# A minibinder against a DUF2764 family protein

We began with a 68-residue helical minibinder resting against its target, a DUF2764 family protein from unclassified Candidatus Margulisiibacteriota.

Target: MGSYYYLAASLPHLKFAANPPITVAVFLEECKKWLSEKDLDEVTLVNNKNFKAYKGNNNFLKEWIAFEHSLKASLAQARKPGHNQQDLDRNSKKILEQSDPLLMEISYEQVKWDFLEDKEFMYHFDINFLMIYCIKTGILERLANFDKNKGKEKFYQLCEVTYEQSNR

Starting binder: MTLKERLRELVERAERQAGGPFYDDLFAQGMAYAWRLIESPASDEELREAIRKLERFLASGKAKEYRR

A model of the two together, with the target as the first chain:
């Protein structure tokens, strides 16, 4: 039985591309009730953009950092001018075949999700399960903010829409 | 050149300046709207307005500020 069985058993199920049933903020507040300070610090770090200095010993987190770093490096290399038919790995190819930047970002999140799904089966009600849960929740929050019905508003925001007063 | 062809040129230029594939959320969502206008039925008015706004966006140099 994992160290955090009661917390983990209480968490709602997560499905890719579904609305998140819980926010990262609410999830972390629940974690504060159960986790040691050390474990809470580790779980809080998983969505931190500044992972390059991780000095802890958690093997899942090391694998996650290495996976994401490798994926980003592969994608960055594939973008370079003059880059020819390299053996793009399957994940990079899936992401780069999307012409639409939003579809690329969704595909990138799907690749991360699939990695987490594969790792999740090895962990039961422990800190690693909670780390994976936190990352997945963050993915769903990001994707939920992609509201295609508000695309015109986002385009106008992006382009710094200057409305004209001439129609008054 | 058609309005859709013009819009596509501008979108592709903005994407090159922003330097994907890791796009800012607002940038990605905004470009998705532009791609929808290109790939689905859209009125000439919608296309011209999107072109005008994207031309201003590119001329301002702001697309480069979304580079991650």
């Amino acid at each position: 039985m994992g160290s955090y069985y009661y917390l983990a058993a209480s968490l709602p199920h997560l499905k890719f591309a579904a609305n998140p049933p819980i926010t990262v903020a609410v999830f972390l507040e629940e974690c504060k009730k159960w986790l040691s300070e050390k474990d809470l610090d580790e779980v809080t770090l998983v969505n931190n953009k500044n992972f390059k200095a991780y000095k802890g010993n958690n093997n899942f987190l090391k694998e996650w950092i290495a996976f994401e770093h490798s994926l980003k490096a592969s994608l960055a290399q594939a973008r370079k001018p003059g880059h020819n038919q390299q053996d793009l790995d399957r994940n990079s190819k899936k992401i780069l075949e999307q012409s639409d930047p939003l579809l690329m970002e969704i595909s990138y999140e799907q690749v991360k999700w699939d990695f987490l799904e594969d790792k999740e089966f090895m962990y039961h009600f422990d800190i690693n399960f909670l780390m994976i849960y936190c990352i997945k929740t963050g993915i769903l929050e990001r994707l939920a903010n992609f509201d295609k019905n508000k695309g015109k508003e986002k385009f106008y925001q992006l382009c710094e829409v200057t409305y004209e007063q001439s129609n008054r | 050149m058609t309005l859709k062809e013009r819009l596509r040129e501008l979108v592709e230029r903005a994407e090159r300046q922003a330097g994907g594939p890791f796009y800012d959320d607002l940038f990605a969502q905004g470009m998705a709207y532009a791609w929808r206008l290109i790939e689905s039925p859209a009125s000439d008015e919608e296309l011209r307005e999107a072109i005008r706004k994207l031309e201003r966006f590119l001329a301002s140099g702001k697309a480069k500020e979304y580079r991650r």

The binder's loop at P21 and F22 lay against target residues K72, L75, R79, L96 and Y108. Its second helix ran across the target's P101, L102 and F146, with D25 paired to the target's R142. Its second and third helices together covered a target helix bearing F155, L158 and C159.

All the structures and binding effects here came from computation, not measurement. Each mutant was built on the best design up to that point, which I call the parent sequence.

## The second and third helices

Relative to the starting design, E49->A seemed to leave predicted complex formation unaffected. Both glutamate and alanine only grazed the target's Y156, so there was probably little to lose. We kept the parent sequence.

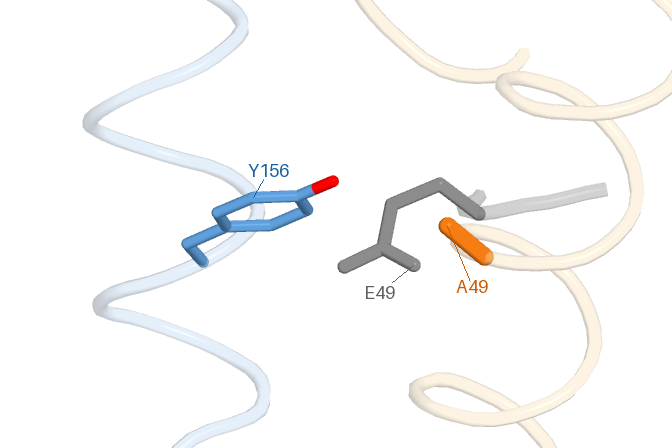
E49->A beside target Y156, with the old side chain gray, the new one orange and target residues blue. Dashes in these pictures mark polar contacts in a single prediction; only those that persist from model to model count as bonds in the text.

Mutant A32->S behaved as an improved binder in the predictions. Alanine had rested on the target's L102. Serine kept that contact and added a hydrogen bond to the target's D100, a plausible source of the gain at very little cost in bulk. This became the parent sequence.

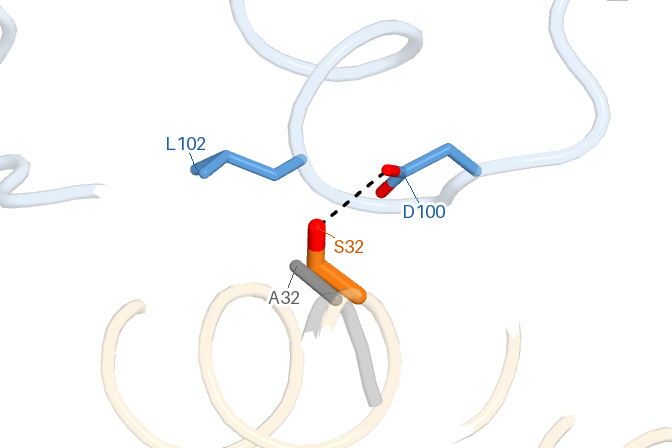
A32->S with target D100 and L102.

Following K53->S/L54->M, predicted binding was essentially unaltered. Serine met the target's F155, Y156 and C159 just as lysine had, and methionine took over leucine's contact with F155. The lysine's charge therefore looked dispensable, but neither substitution was kept.

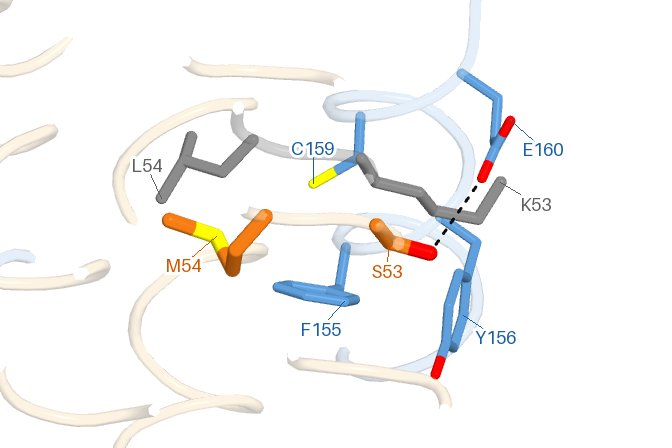
K53->S/L54->M with target F155, Y156, C159 and E160.

Introducing L26->W/K53->D lowered the computed affinity. Tryptophan gained a hydrogen bond to the backbone of the target's K154 but gave up leucine's contact with L158. Aspartate left the target's F155 and Y156, touching C159 and V161 instead. A carboxylate may suit that nonpolar patch poorly, though either substitution could have been responsible, and we dropped both.

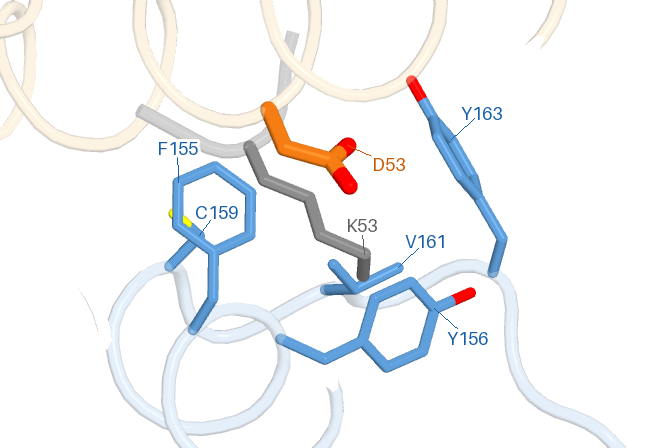
K53->D with target F155, Y156, C159, V161 and Y163.

## The loop and the second helix

Relative to the parent sequence, F22->W/L26->F appeared to disfavor the modelled complex. Tryptophan touched the target's L75 as well as K72 and Y108, while phenylalanine kept leucine's partners. Elsewhere, the binder's Y23 lost its backbone hydrogen bond to the target's E105, and the second helix lost some contact with the target's L102. Perhaps the larger rings disturbed the seating. Neither was retained.

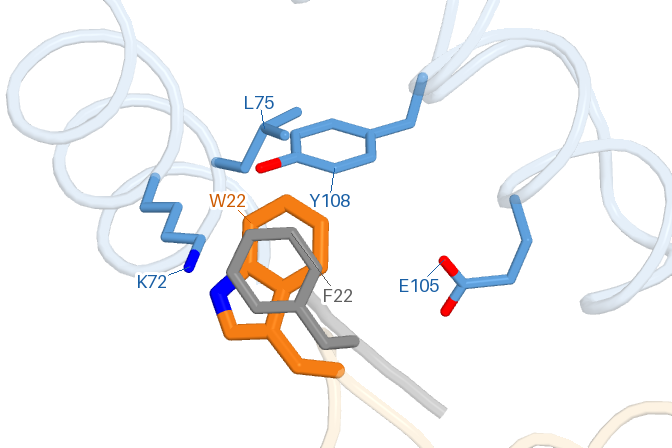
F22->W with target K72, L75, E105 and Y108.

Mutant L26->E/R36->F was predicted to be an improved binder. Leucine had lain against the target's K154, Q157 and L158, whereas glutamate formed a salt bridge with K154. Arginine had held no steady contact in the parent sequence, whereas phenylalanine settled against the target's L102, F146, D147 and K148. The whole pose shifted too, so I cannot divide the credit between charge pairing and new packing. Both substitutions were carried forward.

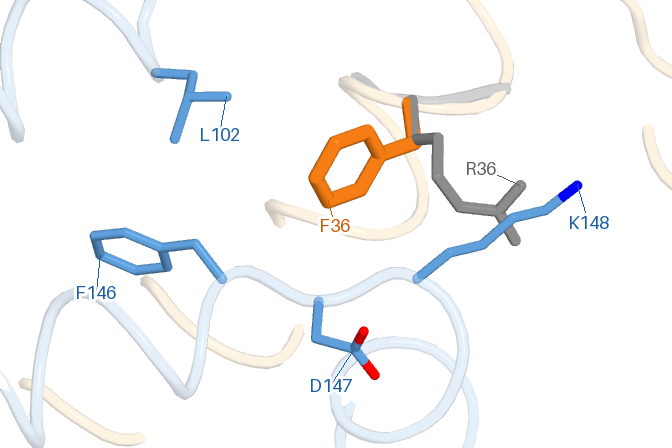
R36->F with target L102, F146, D147 and K148, the old binder laid onto the new pose.

Following D25->Y/R56->M, predicted binding was greatly reduced, and the mutant could not be placed on the target with confidence. Aspartate had formed salt bridges with the target's K49 and R142, while arginine had only brushed the target's V161. Losing the negative charge is the likelier explanation, although it was never tested alone. The parent sequence stood.

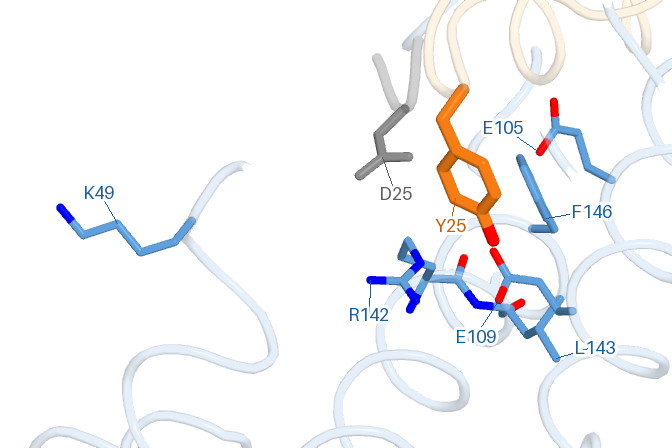
D25->Y with target K49, E105, E109, R142, L143 and F146.

Introducing F27->N/Q29->L sharply lowered the expected affinity. Asparagine came closer to the target's L158 than phenylalanine had. Leucine kept glutamine's contact with the target's K154 but traded N145 for D147, K150 and G151, largely polar surroundings for a side chain unable to hydrogen-bond. The binder's loop also lost its hold on the target's R79 and L75. We discarded the pair.

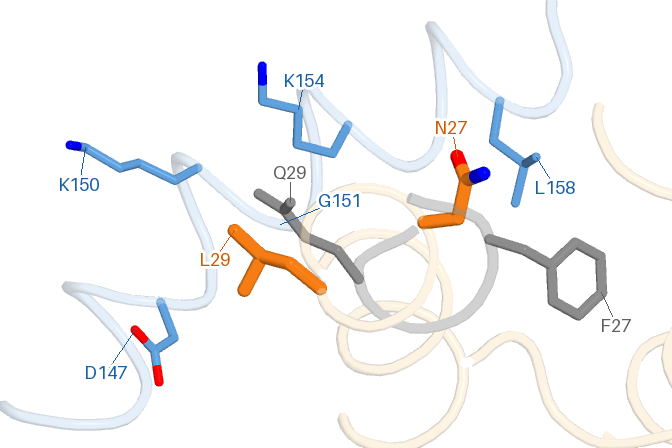
F27->N/Q29->L with target D147, K150, G151, K154 and L158, the old binder laid onto the new pose.

## Around the target's F155

Relative to the parent sequence, A34->V/K53->L seemed to favor complex formation strongly in the models. Valine packed against the target's F155, which alanine had scarcely reached. Leucine kept lysine's contacts with the target's F155, Y156 and C159 and extended to V161. Elsewhere, the binder's Q29 gained a hydrogen bond to the backbone of target K150, and its K62 a salt bridge to target E160. Aliphatic side chains probably filled this hydrophobic patch better, and the two substitutions entered the parent sequence together.

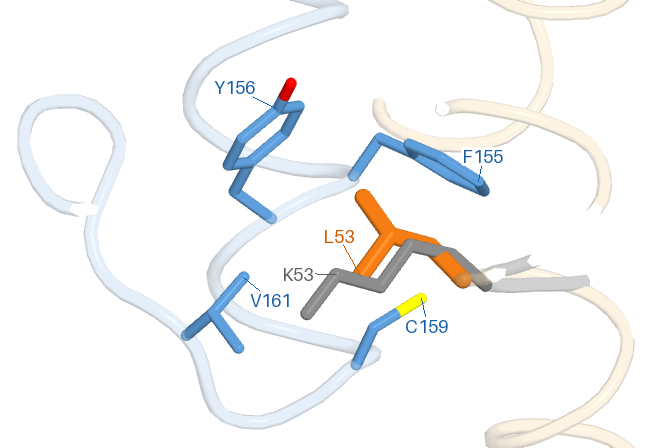
K53->L with target F155, Y156, C159 and V161.

Mutant F36->Y/Y66->Q behaved as a severely compromised binder in the predictions. At 36, either ring lay against the target's K148. At 66, glutamine hardly reached the target's L158, which tyrosine had covered, and the binder's W35 also came away from the target's L102 and E105. Lost aromatic packing may have mattered, but the added hydroxyl at 36 cannot be excluded. Neither was kept.

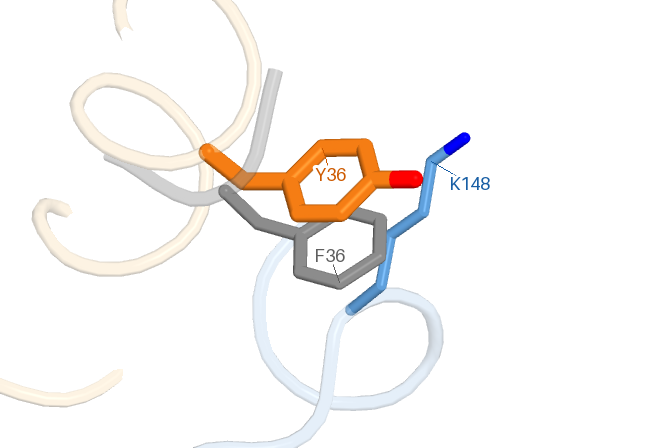
F36->Y beside target K148.

Following A50->V, computed binding was about the same. Valine made fuller contact with the target's F155 than alanine had, but the binder's L53 lost target V161 and its E46 lost a salt bridge to target K148. These effects may have cancelled, and alanine stayed.

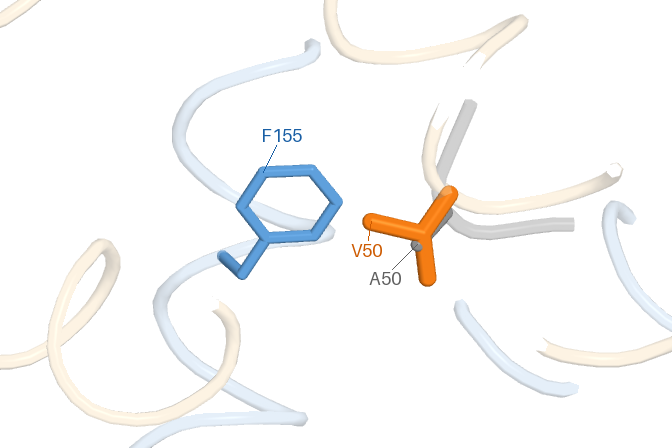
A50->V beside target F155.

Introducing G30->A/E49->M greatly lowered the predicted affinity. Position 49 still just skimmed the target's Y156. Glycine had sat lightly against the target's G151, K154, F155 and L158, and alanine now pressed on the last three, while the binder's W35 lost target L102 and E105. I suspect that even a methyl group wedged the helices apart, though this pair could not establish it. We left both behind.

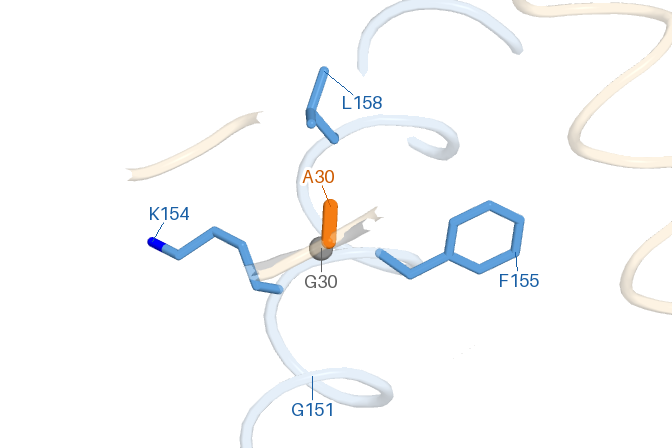
G30->A with target G151, K154, F155 and L158.

## The loop and the outer helices

Relative to the parent sequence, P21->W/K62->H seemed to disfavor the predicted complex strongly. Tryptophan added the target's L96 and P101 to proline's partners, R79 and M104. However, the binder's G20 and Y23 lost their backbone hydrogen bonds to target R79 and E105, suggesting that proline had helped shape the loop. Histidine also gave up lysine's salt bridge to target E160, touching T162 instead. The parent sequence was retained.

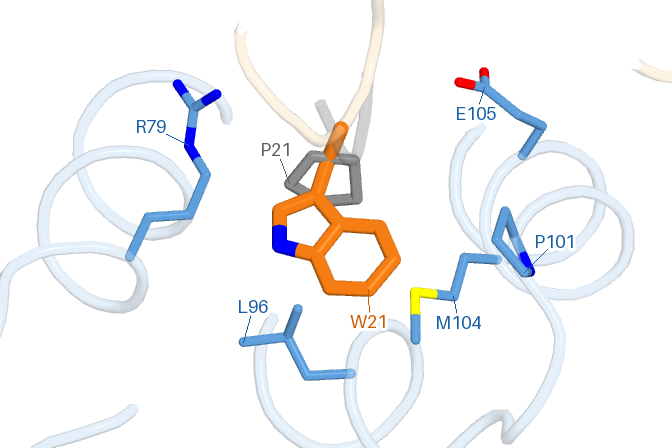
P21->W with target R79, L96, P101, M104 and E105.

Mutant F22->E/Y33->M behaved as a compromised binder in the models. Glutamate formed salt bridges with the target's K49 and K72 and still touched Y108, but lost phenylalanine's contact with L75. Methionine kept tyrosine's partners except the target's K148. The new charge pairs apparently did not make up for removing the rings, and neither substitution went forward.

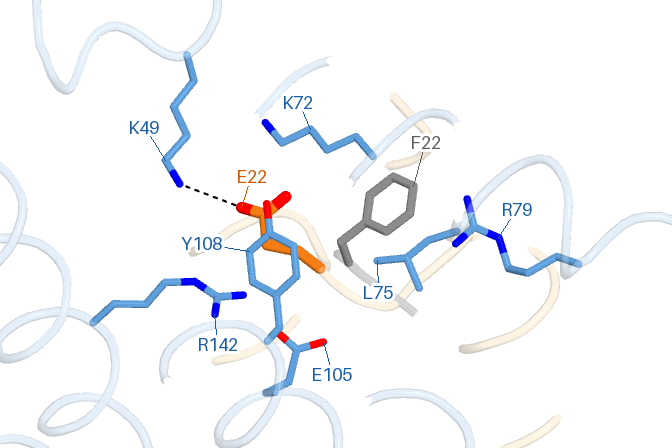
F22->E with target K49, K72, L75, R79, E105, Y108 and R142.

Following F27->H/E49->R, predicted binding was reduced. Histidine made closer contact with the target's L158, and arginine, like glutamate, was barely in reach of the target's Y156. These contacts do not explain the decline, although the binder's E26 lost its salt bridge to target K154 and the loop lost contacts with target K72 and E105. We kept the parent sequence.

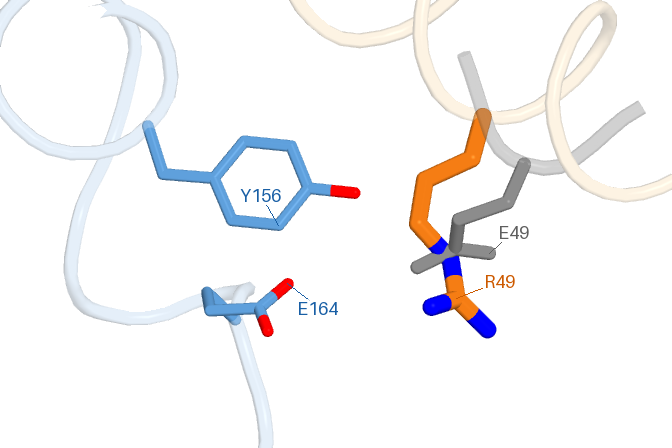
E49->R with target Y156 and E164.

Introducing L53->F lowered the computed affinity by a large margin. Phenylalanine kept leucine's contacts with the target's F155, Y156 and C159 but missed V161. Farther off, the binder's Y23 lost its backbone hydrogen bond to target R142, and its W35 lost target E105. Since this substitution came alone, it suggests that shape mattered here as well as hydrophobicity, with a rigid ring fitting less well. Leucine stayed.

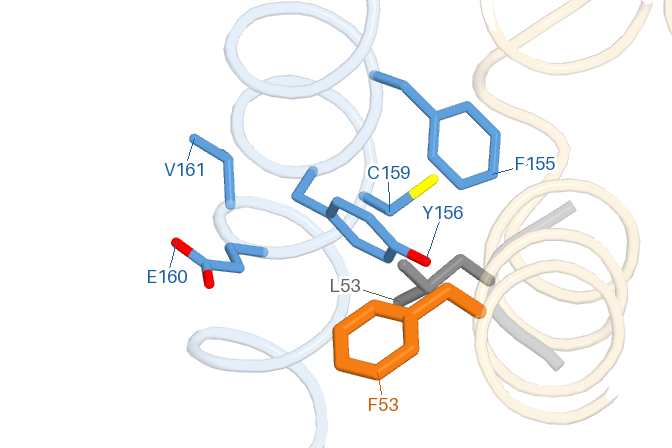
L53->F with target F155, Y156, C159, E160 and V161.

## The whole interface

The best design carried L26->E/A32->S/A34->V/R36->F/K53->L. It was predicted to bind far better than the starting design, with a confidently modelled interface.

Final binder: MTLKERLRELVERAERQAGGPFYDDEFAQGMSYVWFLIESPASDEELREAIRLLERFLASGKAKEYRR

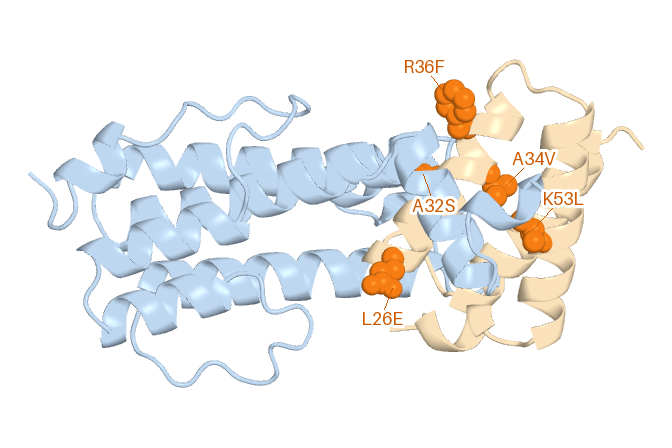
The final complex, with the target pale blue, the binder pale orange and side chains that differ from the start as orange spheres.

So what did this target want? The predictions favored a closely fitted hydrophobic cover over its F155, Y156, L158, C159 and V161, supplied by the binder's M31, Y33, V34, L53, L54, F57 and Y66. They also favored complementary charges around that cover, with the binder's D25, E26, E46 and K62 facing the target's R142, K154, K148 and E160.

In the binder's loop, they favored keeping P21 and F22, along with the backbone hydrogen bonds to target R79 and E105. Along the second helix, they favored glutamine at 29, glycine at 30 and phenylalanine at 36, with W35 over the target's P101 and L102. Serine was preferred to alanine at 32, although it finally lay against the target's F146, without its earlier hydrogen bond.

The clearest thing to avoid was phenylalanine at binder position 53. More tentatively, because those substitutions came in pairs, the predictions argued against aspartate at 53, large rings at 21, 25 and 26, polar replacements at 27 and 66, and added bulk at 30. Extra contact at one position often came with losses elsewhere, so the predictions favored side chains that fitted while leaving the rest of the interface seated.